# Tuning a nanobody against a Streptomyces putative quinol monooxygenase

The starting design was a nanobody that laid its CDR3 along a strand of the target, a putative quinol monooxygenase from Streptomyces, while CDR2 reached from that strand to the neighboring helices. All structures and binding outcomes here came from computation, not measurement.

Target sequence: MTGGFALIARFELRDEAAADAFDALVDQMLADIKIHEPAALAYIVHTIPDEPMSRVFYELYEDQAAFDRHQEQRHAQCFLTEAEQHISALRVTFLHPDAGKCPTGI

Starting nanobody: QVQLQESGGGLEQAGDSLRLSCAASGLINRRSGSGWFRQAPGKEREFVAYIFPVVFFTYYTNSVKGRFTISRDNAKNTVYLQMNSLKPEDTAVYYCARPDEAFFTTEPEEYDYWGQGTQVTVSS

Here is the predicted structure of the unmutated complex.
């Protein structure tokens, strides 16, 4: 798995109701990613123990072009547009894949 | 090491439109975003809008949603604020600002670089 384009997105959500609404939007977007974006090699949403208003997305794409195509998808744009009202902060860290082990069959 | 320069302010009537520009120069982190803040006389500086350059995310304070649009021209290192349907309460000095990293927040204390501001005045 040399090469690729990866990032971590950390969302802070305004309150518990915002977090619930955000999670529902995430479920909708993930369904579309699974169907329409085979070049999104991993798209994993995490909760953080003891931080109920935080979500961390790990995203791995085949390359920069795959990431750019993801951003142009209606489901990606719709997600961010609808999620905006629930977000109090967003930090993005871009990553260079270096080494690792991936789950089989994903 | 990043310099920000706003332009495009002026005197407008309610209902008019105005476009602000913010040109960035120096050692720009092209992955950091840009925000607009405003400060009316006697008030604290308040968040208006934000845009990331490499992730399609924009954010607007509620009072400007549907009226203001933030956009960018990465080739010119310039961010724009299109202000439509102006109201007298939009009267303020408008500042552009950038954090030093890819970080959206509405808190002005988290922004590293600021322009000098441009005055927008909207008469009733």
């Amino acid at each position: 798995m040399t090469g690729g384009f990866a990032l971590i997105a950390r969302f802070e959500l305004r309150d518990e109701a915002a977090a619930d609404a955000f999670d529902a939007l995430v479920d909708q977007m993930l369904a579309d990613i699974k169907i329409h974006e085979p070049a999104a090699l991993a798209y994993i949403v995490h909760t953080i123990p003891d931080e109920p208003m935080s979500r961390v997305f790990y995203e791995l794409y085949e390359d920069q072009a795959a990431f750019d195509r993801h951003q142009e998808q209606r489901h990606a744009q719709c997600f961010l547009t609808e999620a905006e009202q629930h977000i109090s902060a967003l930090r993005v860290t871009f990553l260079h894949p270096d080494a690792g082990k991936c789950p089989t069959g994903i | 090491q990043v310099q920000l320069q706003e332009s495009g302010g002026g005197l407008e009537q309610a209902g008019d439109s105005l476009r602000l520009s913010c040109a960035a120069s120096g050692l720009i982190n092209r992955r950091s975003g840009s925000g607009w803040f405003r400060q009316a006389p006697g008030k604290e500086r308040e968040f208006v809008a934000y845009i990331f350059p490499v992730v399609f995310f924009t954010y607007y304070t509620n009072s400007v949603k549907g009226r203001f649009t933030i956009s960018r021209d990465n080739a010119k290192n310039t961010v724009y604020l299109q202000m439509n349907s102006l109201k007298p309460e939009d009267t303020a000095v408008y500042y552009c600002a950038r954090p030093d990293e890819a970080f959206f927040t509405t808190e002005p204390e988290e922004y590293d670089y600021w322009g000098q501001g441009t005055q927008v005045t909207v008469s009733s």

Numbering is sequential along each chain, with no antibody scheme. In CDR3, Ala102 and Phe104 made backbone hydrogen bonds with target Val92 and Leu90, and Glu101 formed a salt bridge with target Arg91. CDR2's Phe52, Val54, Val55 and Phe57 covered the hydrophobic patch of target Leu90, Val92 and Phe94, which CDR1's Arg31 also touched.

## Round 1: Phe52Leu/Phe56Trp/Phe57Ile

The predicted binding outlook for Phe52Leu/Phe56Trp/Phe57Ile was strongly negative. Phe52 and Phe57 had shared target Leu90, while Phe56 lay against target Gln71 and Glu72. The variant could not be placed reliably, and with these CDR2 substitutions arriving together, none could be singled out.

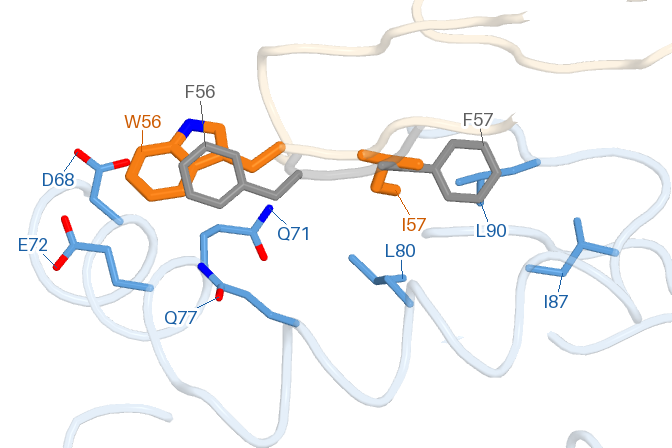
Phe56Trp and Phe57Ile near target Gln71, Glu72 and Leu90, with old side chains gray, new ones orange and target residues blue. In every panel, a dashed line is a polar contact in that particular model; a bond that most other predictions lack is treated as absent in the text.

## Round 2: Phe103Tyr

Carrying Phe103Tyr, the modelled complex appeared about as stable as the starting one. This CDR3 ring still rested against target Arg91 and now touched Leu90 too, but that was not enough to displace the starting design.

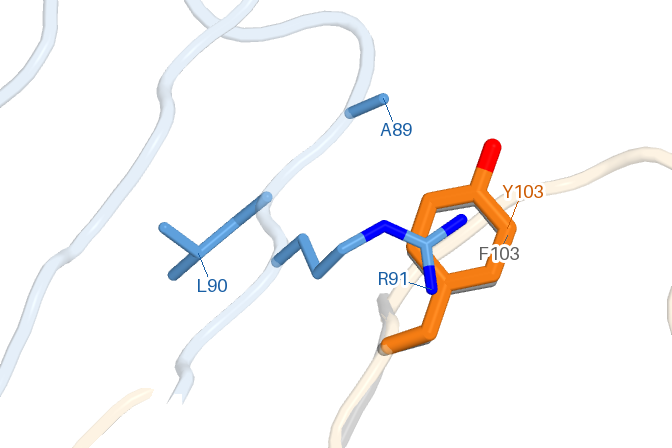
Phe103Tyr beside target Leu90 and Arg91.

## Round 3: Phe104Arg

Honestly, the Phe104Arg mutant looked like a big step backward in predicted binding. Phe104 had contacted target Ile87, Ala89 and Leu90, and the arginine variant found no dependable binding position. A charged group was probably a poor match for such nonpolar neighbors.

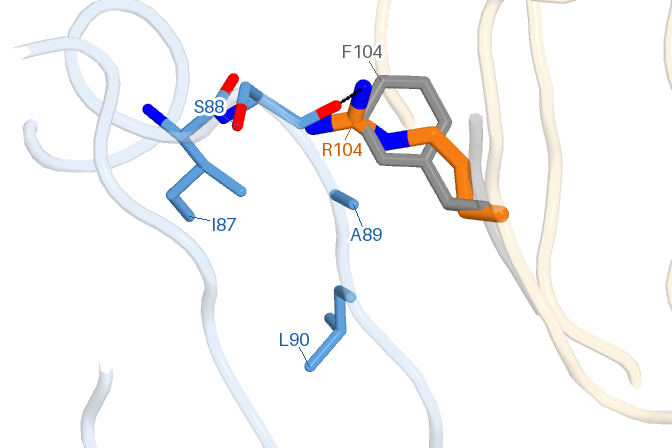
Phe104Arg near target Ile87, Ala89 and Leu90.

## Round 4: Phe104Leu

For Phe104Leu, the computed binding outlook was positive. Leucine gave up target Ile87 and Ala89 but kept both the packing and the backbone hydrogen bond with Leu90. In CDR2, Val54 reached target Phe67, Val55 reached target Phe94, and Tyr59 hydrogen-bonded to the backbone of target Ile87. A smaller, still hydrophobic side chain may have let the nanobody settle more closely. This became the best design so far.

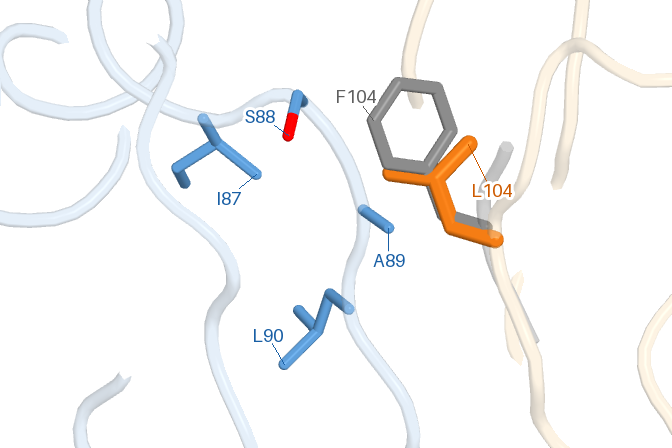
Phe104Leu near target Ile87, Ala89 and Leu90.

## Round 5: Phe103Tyr

With Phe103Tyr now alongside Leu104, the predicted complex seemed as stable as the best design so far. Tyrosine kept the contact with target Arg91, while a salt bridge from binder Lys65 to target Glu84 disappeared. The substitution was not kept.

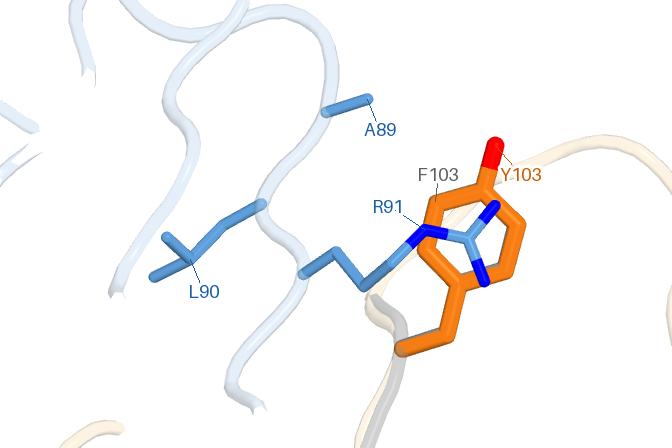
Phe103Tyr next to target Ala89, Leu90 and Arg91.

## Round 6: Phe103Leu

The Phe103Leu mutant looked like a step backward in the model, and was dropped. Leucine still touched target Arg91, so the contacts alone did not explain it. A flat aromatic ring may suit arginine better, since it can stack against the charged guanidinium group.

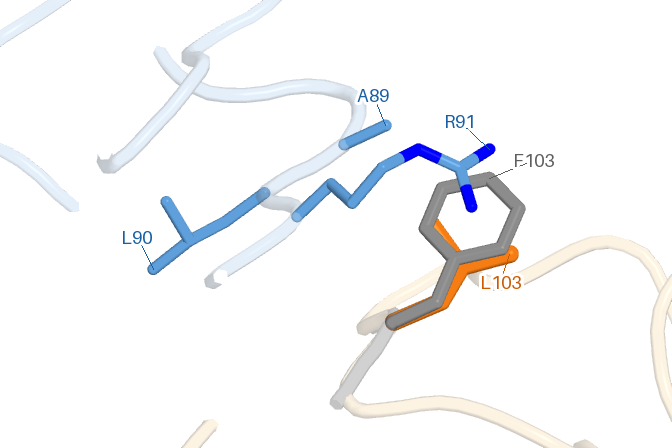
Phe103Leu beside target Arg91.

## Round 7: Phe52Tyr

Phe52Tyr had a strongly negative predicted binding outlook. Phe52 had sat against target Leu90 and Val92, and adding just a hydroxyl left the binding position uncertain. That hydroxyl plausibly lacked room or a hydrogen-bond partner on this greasy patch.

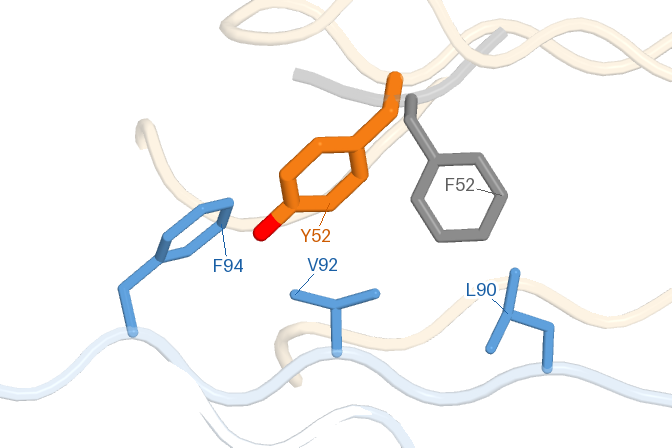
Phe52Tyr, laid onto the earlier design's pose, near target Leu90, Val92 and Phe94.

## Round 8: Glu101Asp

Carrying Glu101Asp, the computed complex appeared no more or less stable than the best design so far. The shorter CDR3 acid still paired with target Arg91. Binder Phe57 gained target Ile87 and framework Tyr60 gained a backbone hydrogen bond to target Glu84, but contacts with target Phe67 and Phe94 were lost. Glutamate stayed.

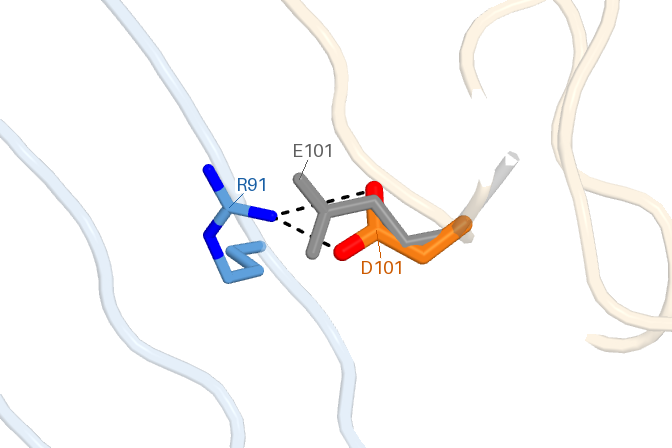
Glu101Asp beside target Arg91.

## Round 9: Phe56Leu

Honestly, Phe56Leu looked like a wash for predicted binding, and was set aside. Leucine preserved the packing and the backbone hydrogen bond with target Gln71. A backbone bond needs no particular side chain, which may explain why the ring was dispensable.

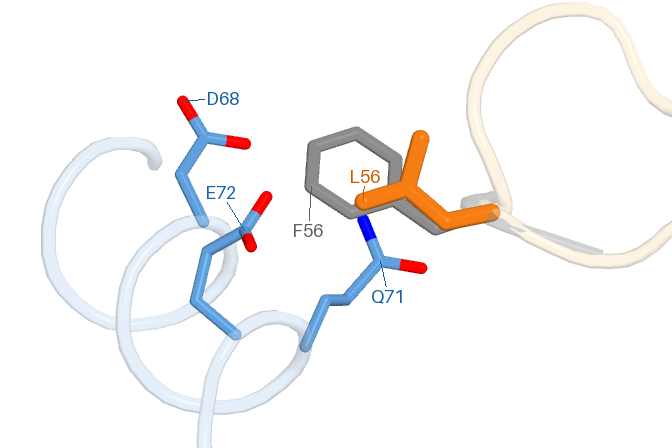
Phe56Leu near target Gln71 and Glu72.

## Round 10: Phe56Leu/Phe57Trp/Glu101Asp

The modelled binding outlook for Phe56Leu/Phe57Trp/Glu101Asp was strongly negative, and no convincing arrangement emerged. Phe57 had nestled among target Leu80, Glu84 and Leu90, where tryptophan might have been too bulky. The other substitutions had each been neutral alone, making Phe57Trp the main suspect, though their combination could also have mattered.

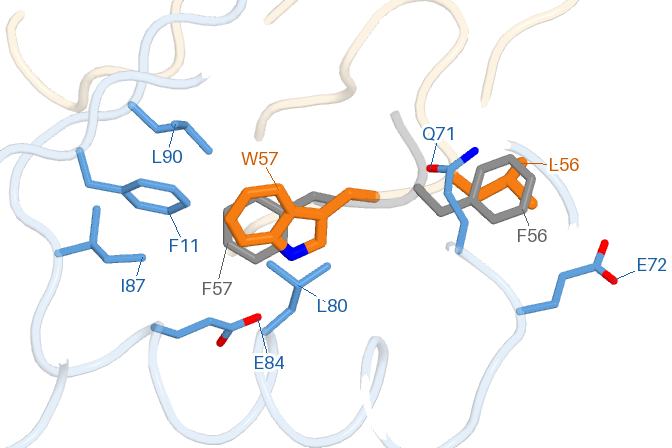
Phe57Trp and Phe56Leu near target Gln71, Leu80, Glu84 and Leu90.

## Round 11: Arg31Asn

With Arg31Asn, the predicted complex appeared as stable as the best design so far. Asparagine still touched target Phe94, suggesting that this CDR1 contact did not depend on a positive charge. Arginine remained in place.

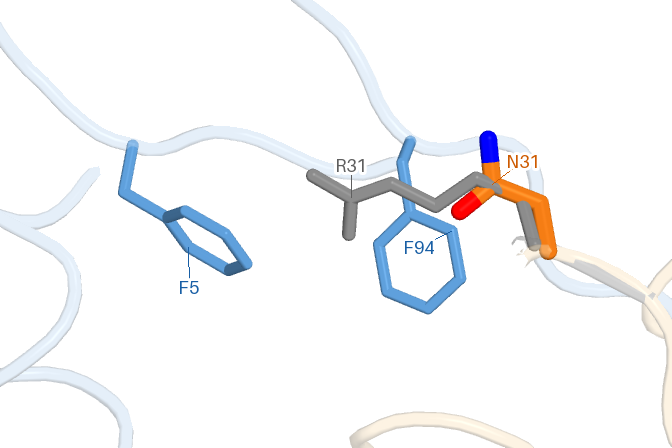
Arg31Asn near target Phe5 and Phe94.

## Round 12: Arg31Met/Phe52Leu/Tyr59Leu

The Arg31Met/Phe52Leu/Tyr59Leu mutant looked like a major step backward in computed binding. Met31 kept target Phe94, but Leu52 lost target Val92 and only grazed Leu90. Leu59 still touched target Glu84 but could not make tyrosine's hydrogen bonds to target Arg14 and the Ile87 backbone. Binder Val54 and Val55 also lost hydrophobic contacts. Both leucines were plausible culprits, though neither was tried alone.

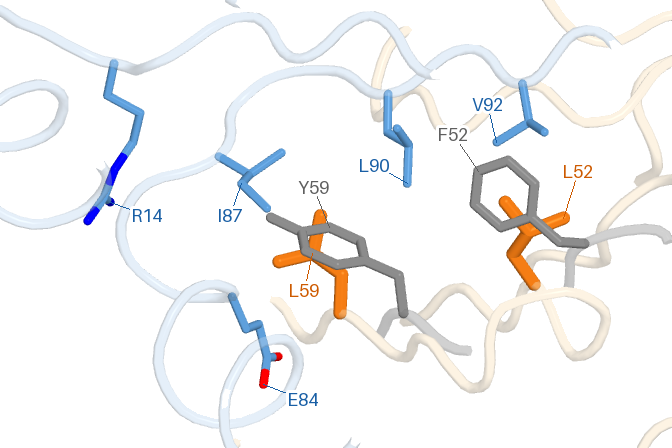
Tyr59Leu and Phe52Leu near target Arg14, Glu84, Ile87, Leu90 and Val92.

## Round 13: Ala102Pro

Ala102Pro had a neutral predicted binding outlook and was not kept. The backbone hydrogen bond to target Val92 survived, presumably through the carbonyl, since proline has no amide hydrogen. The ring also reached target Phe94, but among other shifts, binder Val55 lost that same residue and Val54 lost target Phe67.

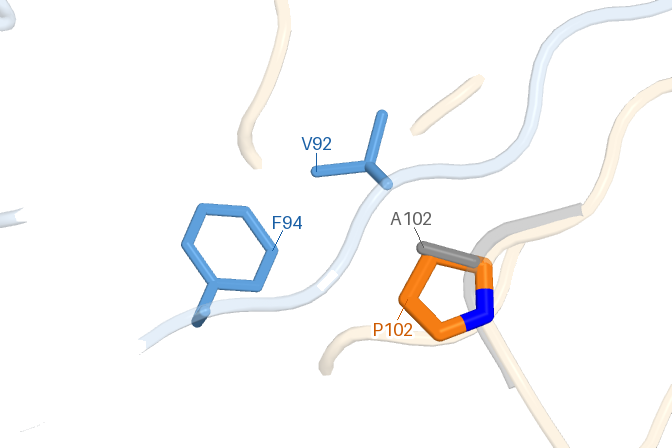
Ala102Pro beside target Val92 and Phe94.

## Round 14: Phe56His

Carrying Phe56His, the modelled complex seemed as stable as the best design so far, which stayed unchanged. Histidine held the same contacts with target Gln71, so this spot apparently accepted polar side chains too.

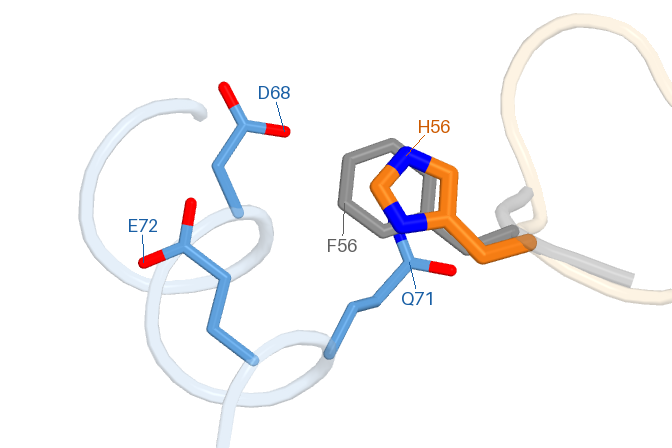
Phe56His near target Asp68, Gln71 and Glu72.

## Round 15: Phe103Met

Honestly, Phe103Met looked like a large step backward in predicted binding. Contact with target Arg91 persisted, leaving the size of the drop unexplained. Together with the leucine result, it suggested that a ring mattered more here than hydrophobicity alone.

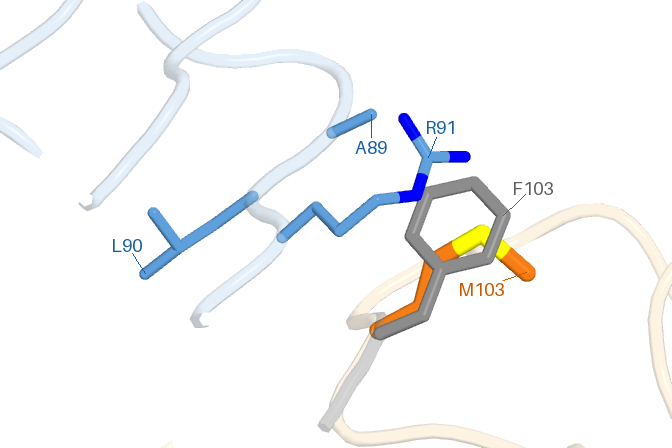
Phe103Met beside target Leu90 and Arg91.

## Round 16: Arg31Tyr

For Arg31Tyr, the computed binding outlook was positive. Tyrosine met target Phe94, as arginine and asparagine had, but ring-against-ring packing may have suited it better. Binder Tyr60 gained its backbone hydrogen bond to target Glu84, while the Lys65 salt bridge and Val54's contact with target Phe67 were lost. Tyr31 joined Leu104 in the best design so far.

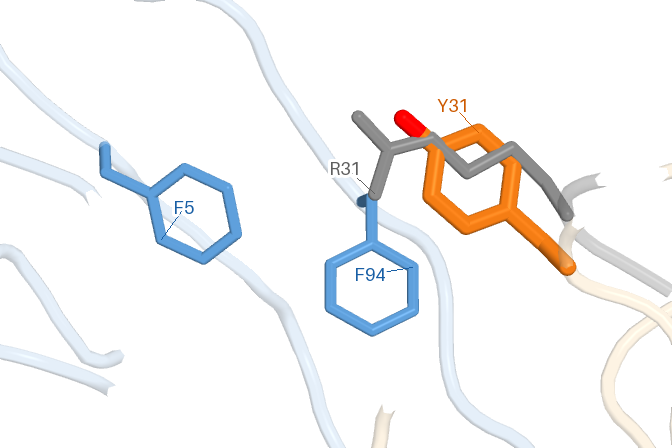
Arg31Tyr near target Phe5 and Phe94.

## Round 17: Pro53Gly/Phe56Arg/Phe103Tyr

Carrying Pro53Gly/Phe56Arg/Phe103Tyr, the predicted complex appeared more stable than the best design so far, and all three were kept. Arg56 retained the contacts with target Gln71 and added a salt bridge to Glu72. Tyr103 touched target Leu90 as well as Arg91, and binder Phe57 gained target Ile87. Neither proline nor glycine at position 53 touched the target consistently, though glycine may have loosened CDR2. The salt bridge was an appealing explanation, since Phe103Tyr alone had been neutral, but no variant isolated it.

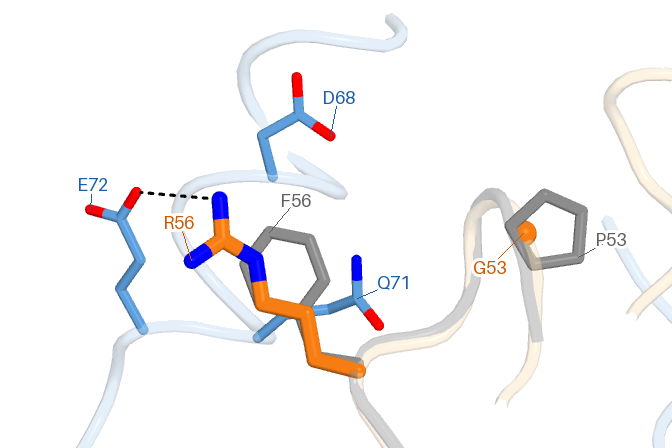
Phe56Arg and Pro53Gly near target Asp68, Gln71 and Glu72.

## The final design and what the target wants

The overall best design carried Arg31Tyr/Pro53Gly/Phe56Arg/Phe103Tyr/Phe104Leu. It was predicted to bind far better than the start, with a confidently modelled interface.

Final nanobody: QVQLQESGGGLEQAGDSLRLSCAASGLINRYSGSGWFRQAPGKEREFVAYIFGVVRFTYYTNSVKGRFTISRDNAKNTVYLQMNSLKPEDTAVYYCARPDEAYLTTEPEEYDYWGQGTQVTVSS

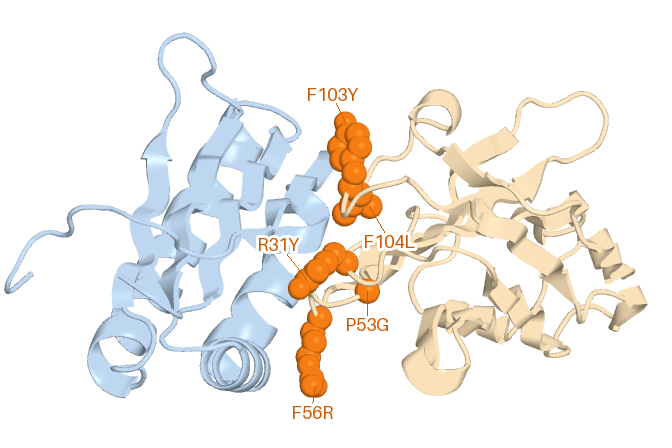
The whole final complex, with the target pale blue, the binder pale orange and side chains that differ from the start as orange spheres.

Along the target's strand, the predictions favored keeping the backbone pairing of binder positions 102 and 104 with target Val92 and Leu90, with a modest hydrophobic side chain, leucine, at 104. Target Arg91 was well served by either acid at 101 and an aromatic ring at 103. The hydrophobic patch of target Leu90, Val92 and Phe94 suited phenylalanine at 52 and tyrosine at 31.

Toward the helices, Phe57 and the hydrogen-bonding Tyr59 looked worth preserving, although they were only replaced in combinations. Position 56 was permissive, and an arginine there could reach target Glu72.

The predictions argued against arginine at 104, tyrosine at 52, leucine or methionine at 103 and, less certainly, leucine at 52 or 59 and tryptophan at 57.